# Design review: a nanobody against a putative bacterial acetyltransferase

A tryptophan closes the chain of the target, a putative bacterial acetyltransferase, and joins nearby tyrosines and a phenylalanine in an aromatic patch. Elsewhere in the site lies a stretch rich in glutamate. Binding was never measured; all structures and outcomes here were computed.

Target sequence: MRLECRPMTPQTPQPLTFDSLDTSSRDAVAELFTRTFTASEGEREGILVGNLASELAGLIDDQEVMAIGARQGDALVGCVIFSHLQFEHASRIFMLSPLAVRTAFQRQGIGSQLIRHGLEELQRRSVAVVVTYGDPAFYGKAGFQPIAPGTIQPPFPLSQPQGWLGCSLMGEPLPALPGRPTCVRPFRNPAYW

Starting nanobody, numbered sequentially along the chain: QVQLVESGGGLVQAGGSLRLSCAASRRTFSPYSMAWFRQAPGKEREFVAKIRWSSGITTYGDSVKGRFTISRDNAEYLVYLQMDSLKPEDTAVYYCAASFFRPPFASAGLASYWGQGTQVTVSS

The two are predicted to dock like this:
């Protein structure tokens, strides 16, 4: 038995917590994505992604949209959103996007932690595959690998096809799924792709 | 792997001009956009200017609009920032950045490529 009699005053910043979010976080999610993307991409892009994240956060449910938030205390400092891709023959395939970590908290591994928590939660929900569209140098560190042509199609033609990546959550090779899937409504803007 | 190298920084008197350059090392495909950002001591990083690589469309931060001009040389993989009518408040480290994916698929600086920066100092 170990006894400690010391004051409840932490000497370091409060540890981060990672939890699933619900629709009550919609405004905090929108603010995070707007400010973070403004800082890295400019105001126009920040507004675009903030609006997308707000629409997605409003759709968080048990089946179509899942989000993981990183908090320091009550402050949301990071968020990753996953959404269902509907193929003709039912498969539990989710897409990772978007992802943000507040500028002051970047380069501390929080983005990778958000992804890991999200993949673990989706695995618990019996999701077979997660895909993403993004930089292979970044997502490769989280276990995402290139998708062989014709294996799992994106919802729209891609401007940068080399960024179409997948991660099997069941320890099996990525399945070959016929047809182009349907994404959730907030992502149905061809100009994003 | 993409490497970005900024040059052209230095000391200049208020009202003067400088031209920054950013060279991208050996690449197999073009970026979606290239941008300049700046950070003064004790302040957050600030957006300065962006150029869409293929179309040439430009966007400027309010504090530099009308004074700064971004341009690029597609063939040489160079991007420039012409800075005119410089003010002491333009003093900062200037960073070149590249994004290879369209928002929302750019990961908010987590996946962007950044140079190490070049110092610009404007004396009054």

## 1. Ser107Ala/Leu110Asp

Our calculations indicated that Ser107Ala/Leu110Asp, in the binder's CDR3 loop, was about neutral toward complex formation. Ala107 gave up serine's hydrogen bond to target Tyr139 and rested against target Leu99. Leu110 had touched target Leu99, Val101, Gln106 and Phe138; aspartate kept only Phe138 but hydrogen-bonded to the target backbone at Arg107 and Gly111. Gains may have offset losses, and the starting design stayed.

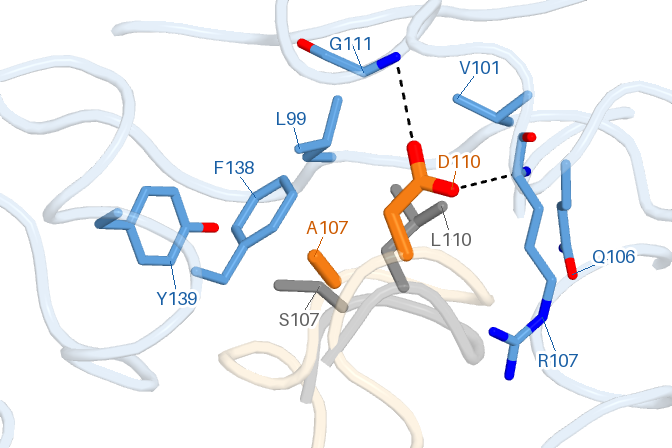
Ser107Ala/Leu110Asp near target Leu99, Phe138 and Tyr139, with old side chains gray, new ones orange and target residues blue. Throughout, dashed lines are the polar contacts of just the one model drawn; the discussion ignores those that don't recur across predictions.

## 2. Leu110Asp/Ala111Phe

In our computational screen, Leu110Asp/Ala111Phe was predicted to weaken binding. Asp110 exchanged leucine's packing for a salt bridge to target Arg107. Ala111 had lain against target Asp135 and Phe138, whereas phenylalanine found no stable partner. The ion pair probably could not repay the packing lost at both positions.

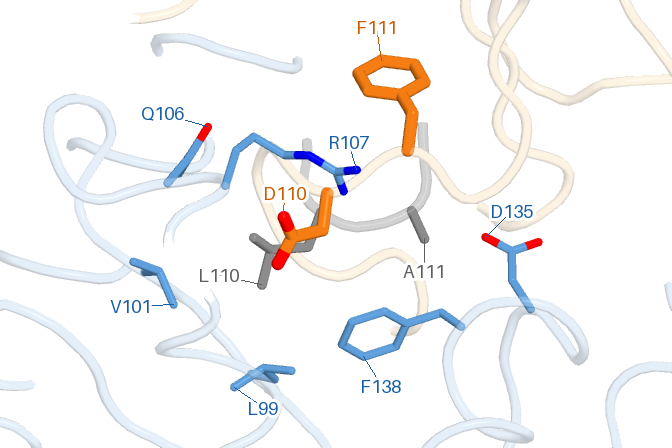
Leu110Asp/Ala111Phe near target Arg107, Asp135 and Phe138.

## 3. Ser107Leu/Gly109Arg

The modelled interaction between the target and the Ser107Leu/Gly109Arg candidate was essentially unaffected. Leu107 replaced the hydrogen bond to target Tyr139 with packing against that ring and Phe138, plausibly an even trade. Binder Arg109, like the glycine before it, only grazed the target. Neither change was kept.

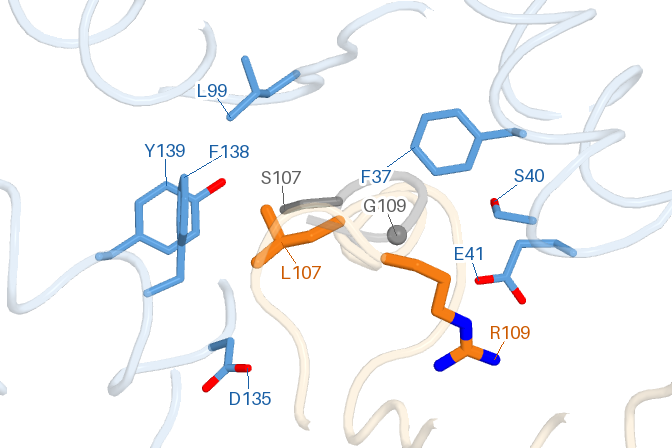
Ser107Leu/Gly109Arg near target Ser40, Phe138 and Tyr139.

## 4. Pro104Arg/Phe105Ile

The Pro104Arg/Phe105Ile candidate was predicted to bind less strongly than the best design so far. In mid-CDR3, Pro104 had nestled against target Val49, Leu52 and Tyr192. Arginine lost Leu52 and paired with target Glu45, but approached the like charge of target Arg44. Phe105 had met the target's aromatic patch of Tyr133, Phe187, Tyr192 and Trp193, and isoleucine no longer reached Phe187. Both repulsion and poorer packing may have contributed.

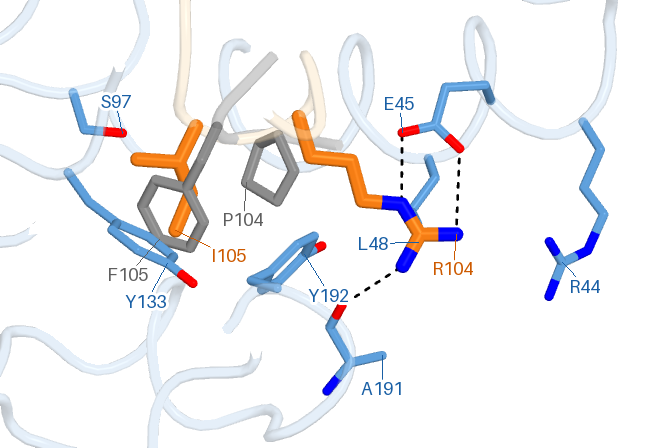
Pro104Arg/Phe105Ile near target Arg44, Glu45, Tyr133 and Tyr192.

## 5. Phe100Val/Pro104Val

Our calculations indicated that Phe100Val/Pro104Val made little difference to complex formation. Binder position 100 only brushed target Gln160 with either side chain. Val104 retained target Leu52 and Tyr192 and added a backbone hydrogen bond to target Ser97, suggesting that another small nonpolar residue could stand in for proline. The starting design remained in place.

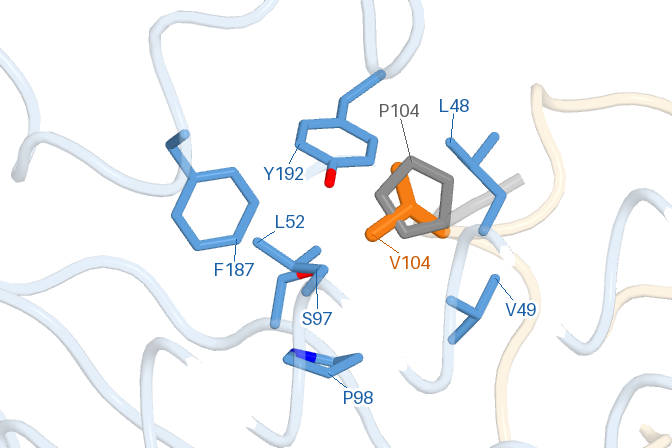
Pro104Val near target Leu52, Ser97 and Tyr192.

## 6. Pro103Thr/Phe105Thr

In our screen, Pro103Thr/Phe105Thr was predicted to weaken binding. Pro103 had leaned on target Glu41 and Glu45; threonine kept the former and hydrogen-bonded to the latter. Thr105 still touched target Phe187 and Tyr192 but lost Tyr133 and Trp193. A small polar side chain probably filled the aromatic patch poorly, although removing the proline may also have loosened the loop.

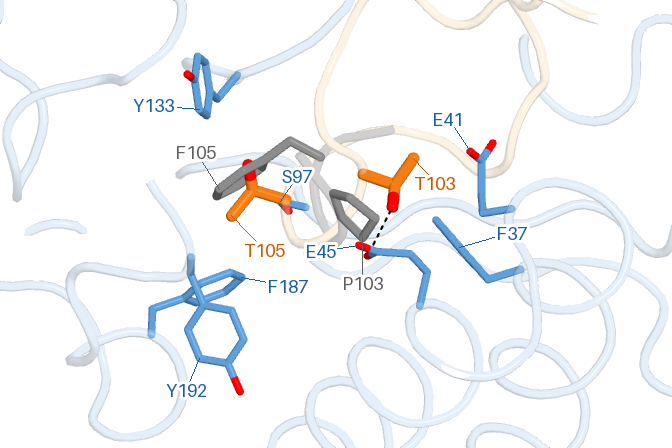
Pro103Thr/Phe105Thr near target Glu45, Tyr133 and Phe187.

## 7. Phe29Trp/Phe100Trp

The predicted interaction with the target benefited from Phe29Trp/Phe100Trp. In CDR1, Phe29 had packed only against target Gln160, while tryptophan also reached Pro136 and Gln162. Trp100 turned a glancing contact with target Gln160 into a backbone hydrogen bond. The larger rings may have seated both loops better against this edge of the site. Both changes were carried forward.

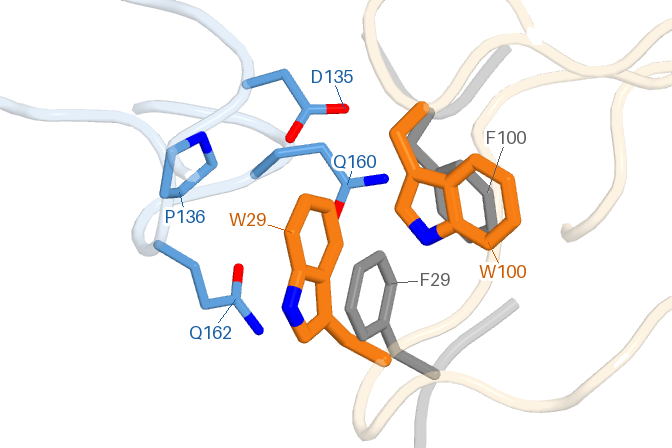
Phe29Trp/Phe100Trp near target Pro136, Gln160 and Gln162.

## 8. Ser99Thr/Ala106Glu

The Ser99Thr/Ala106Glu candidate was expected to bind less strongly than the best design so far. Binder Ser99 had hydrogen-bonded to target Glu41, and threonine lost that bond. Ala106 had skimmed target Phe37 and Glu41, so glutamate there placed one negative charge beside another. Either effect could explain the decline.

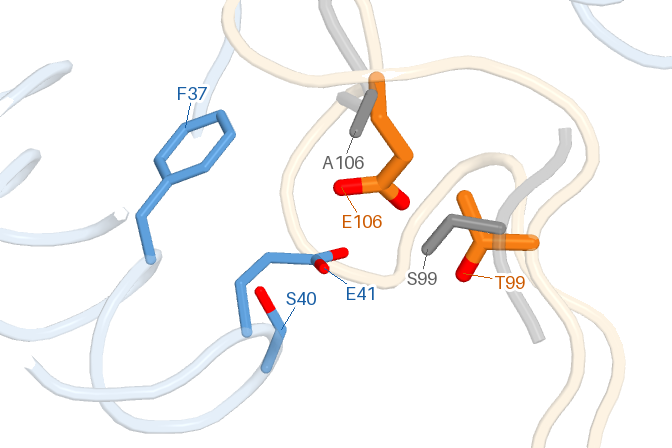
Ser99Thr/Ala106Glu near target Phe37, Ser40 and Glu41.

## 9. Ser30Glu/Ala108Phe

Our calculations indicated that Ser30Glu/Ala108Phe favored complex formation. Binder position 30 kept its backbone hydrogen bond to target Gln160. Ala108 had contacted target Thr36, Phe37, Ala100 and Gln106; phenylalanine instead lay against Ser40 and Glu41, with a backbone hydrogen bond to the latter. Binder Pro103 and Ser107 gained packing against target Phe37, though binder Lys50 lost its salt bridge to target Glu45. CDR3 may have settled more snugly, but neither change was tested alone. Both were kept.

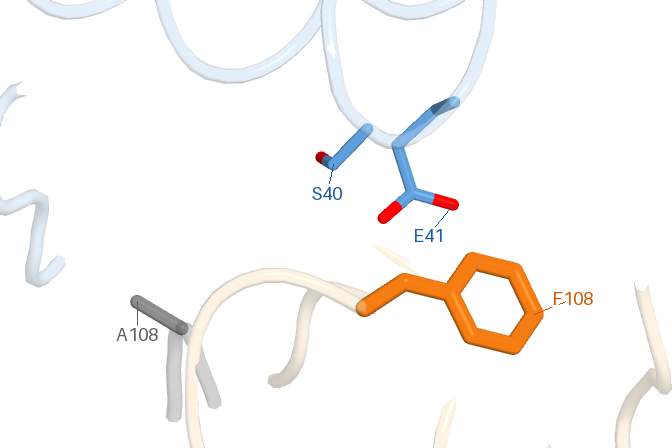
Ala108Phe near target Ser40 and Glu41, with the old binder overlaid on the new pose.

## 10. Pro104Arg/Phe105Val

In our screen, Pro104Arg/Phe105Val was predicted to weaken binding greatly. Arg104 traded all of proline's partners for target Leu48, and Val105 lost target Ser97 and Phe187. The nanobody shifted, and its Phe108 lost the hydrogen bond to target Glu41. This suggested that the original pair helped position the whole loop.

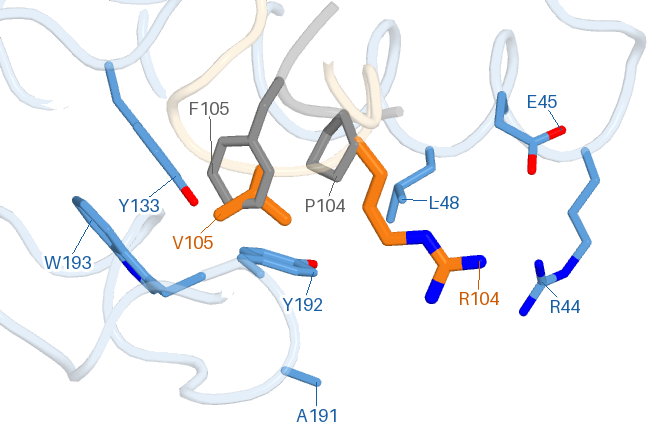
Pro104Arg/Phe105Val near target Leu48, Tyr192 and Trp193, with the old binder overlaid on the new pose.

## 11. Trp29Tyr/Trp100Tyr

The modelled interaction between the target and the Trp29Tyr/Trp100Tyr candidate improved. Tyr29 stayed against target Gln162 but dropped a hydrogen bond that tryptophan had by then formed with Gln160. Tyr100 restored the backbone hydrogen bond to target Gln160, which Trp100 had lost. Binder Phe101, Arg102 and Pro103 also gained contacts with target Gln162, Gln160 and Glu45, respectively, perhaps because the slimmer rings let CDR3 approach more closely. Both tyrosines were carried forward.

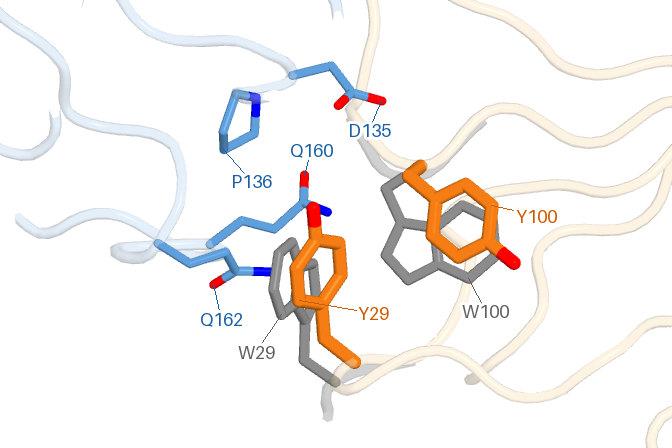
Trp29Tyr/Trp100Tyr near target Gln160 and Gln162.

## 12. Tyr29Phe/Pro103Ala

The Tyr29Phe/Pro103Ala candidate was predicted to bind less strongly than the best design so far. Lacking the hydroxyl, binder residue 29 lost its hold on target Gln162, a contact that binder Phe101 also lost. Ala103 kept target Phe37 and Glu45 but not Glu41. Reduced packing or a more flexible loop could have been responsible.

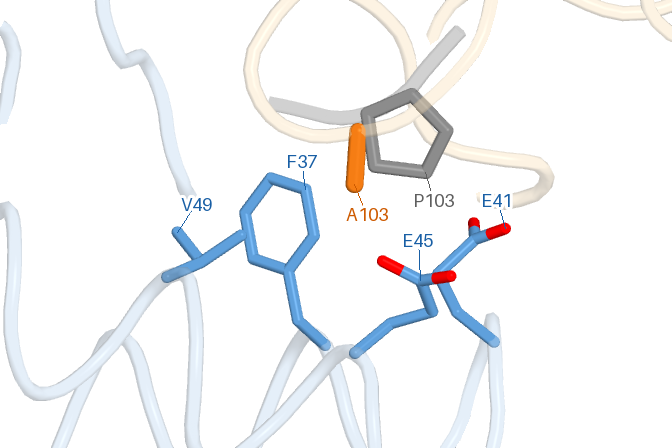
Pro103Ala near target Phe37, Glu41 and Glu45.

## 13. Tyr100Val/Pro104Arg

Our calculations indicated that Tyr100Val/Pro104Arg strongly disfavored complex formation. Val100 preserved the backbone hydrogen bond to target Gln160. Arg104 formed a salt bridge with target Glu45 but left Val49 and Leu52, and the binder moved on the target. Since Val100 had been tolerated in candidate 5, arginine was the likelier cause, even with binder Phe105 intact.

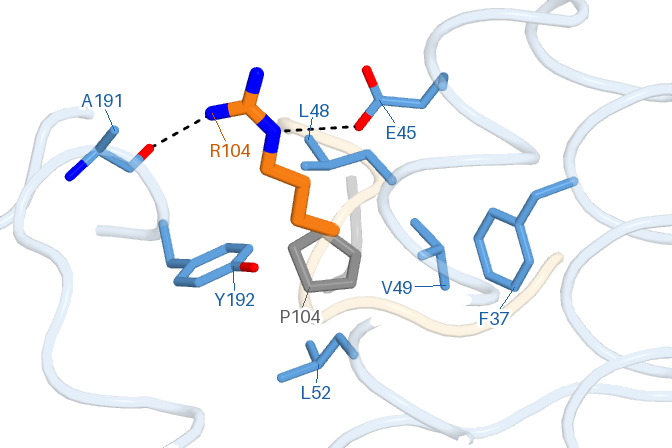
Pro104Arg near target Glu45, Val49 and Leu52.

## 14. Pro104Arg/Phe105Arg

In our screen, Pro104Arg/Phe105Arg was predicted to weaken binding sharply. Arg104 again paired with target Glu45 at the expense of proline's contacts. Arg105 lay against target Tyr192 and Trp193 but lost Ser97, Tyr133 and Phe187, and the binder was displaced. Long, charged side chains appeared ill suited to this largely nonpolar surface.

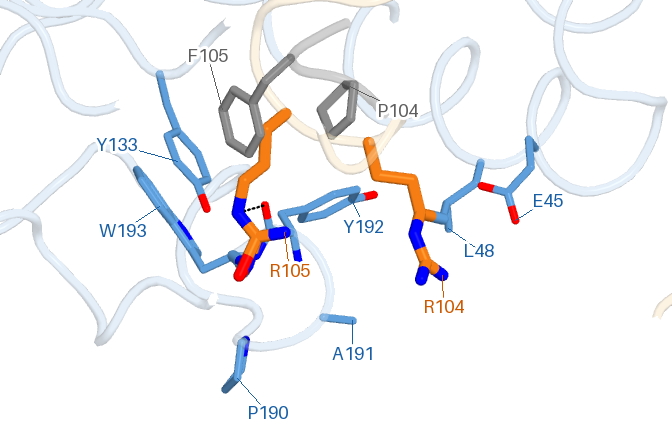
Pro104Arg/Phe105Arg near target Glu45, Tyr192 and Trp193.

## 15. Tyr32Thr/Pro104Tyr

The predicted interaction with the target suffered badly with Tyr32Thr/Pro104Tyr. In CDR1, Thr32 hydrogen-bonded to target Gln160, which tyrosine had scarcely reached, while binder Tyr100 and Arg102 lost their backbone bonds to it. Tyr104 kept target Tyr192 but exchanged Val49 and Leu52 for Glu45 and Leu48. The ring may have been too bulky for proline's place, though the disturbance around Gln160 could also have mattered.

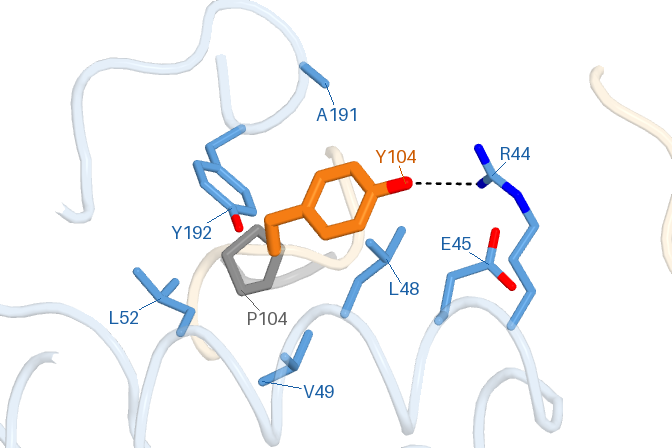
Pro104Tyr near target Glu45, Leu48 and Tyr192.

## The resulting design and the target's preferences

Candidate 11 was the best overall, with predicted binding far better than that of the starting nanobody. Its net changes were Phe29Tyr/Ser30Glu/Phe100Tyr/Ala108Phe.

Final sequence: QVQLVESGGGLVQAGGSLRLSCAASRRTYEPYSMAWFRQAPGKEREFVAKIRWSSGITTYGDSVKGRFTISRDNAEYLVYLQMDSLKPEDTAVYYCAASYFRPPFASFGLASYWGQGTQVTVSS

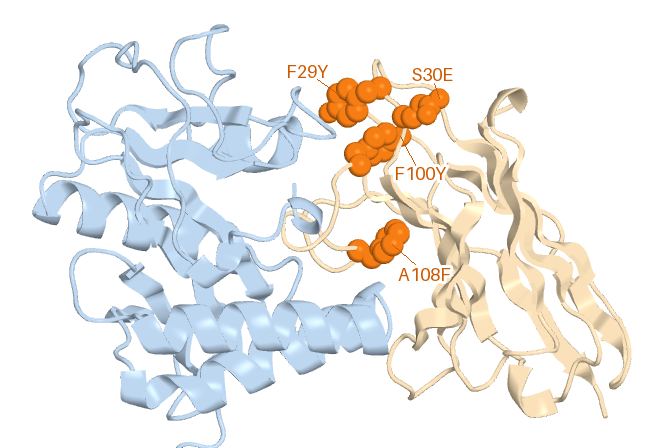
The whole final complex, with the target pale blue, the binder pale orange and the side chains that differ from the start as orange spheres.

The predictions favored an interface carried by CDR3. Binder position 104 suited a compact nonpolar residue, proline or valine, against target Leu52 and Tyr192. Phenylalanine at 105 spanned the aromatic patch, and proline at 103 lay along the acidic stretch. Every candidate that replaced either of those two fared worse, although always with a second change present.

Around this core, the predictions favored tyrosines at binder positions 29 and 100, flanking binder Phe101 at the target loop bearing Gln160 and Gln162. They also favored binder Phe108, introduced together with Glu30, against target Ser40 and Glu41. Binder positions 107 and 109 appeared more permissive.

The predictions argued against arginine or tyrosine at binder position 104, small or charged residues at 105, and the pairs Ser99Thr/Ala106Glu and Leu110Asp/Ala111Phe. Candidates that traded nonpolar packing for a salt bridge at 104 or 110 were consistently predicted to bind more weakly.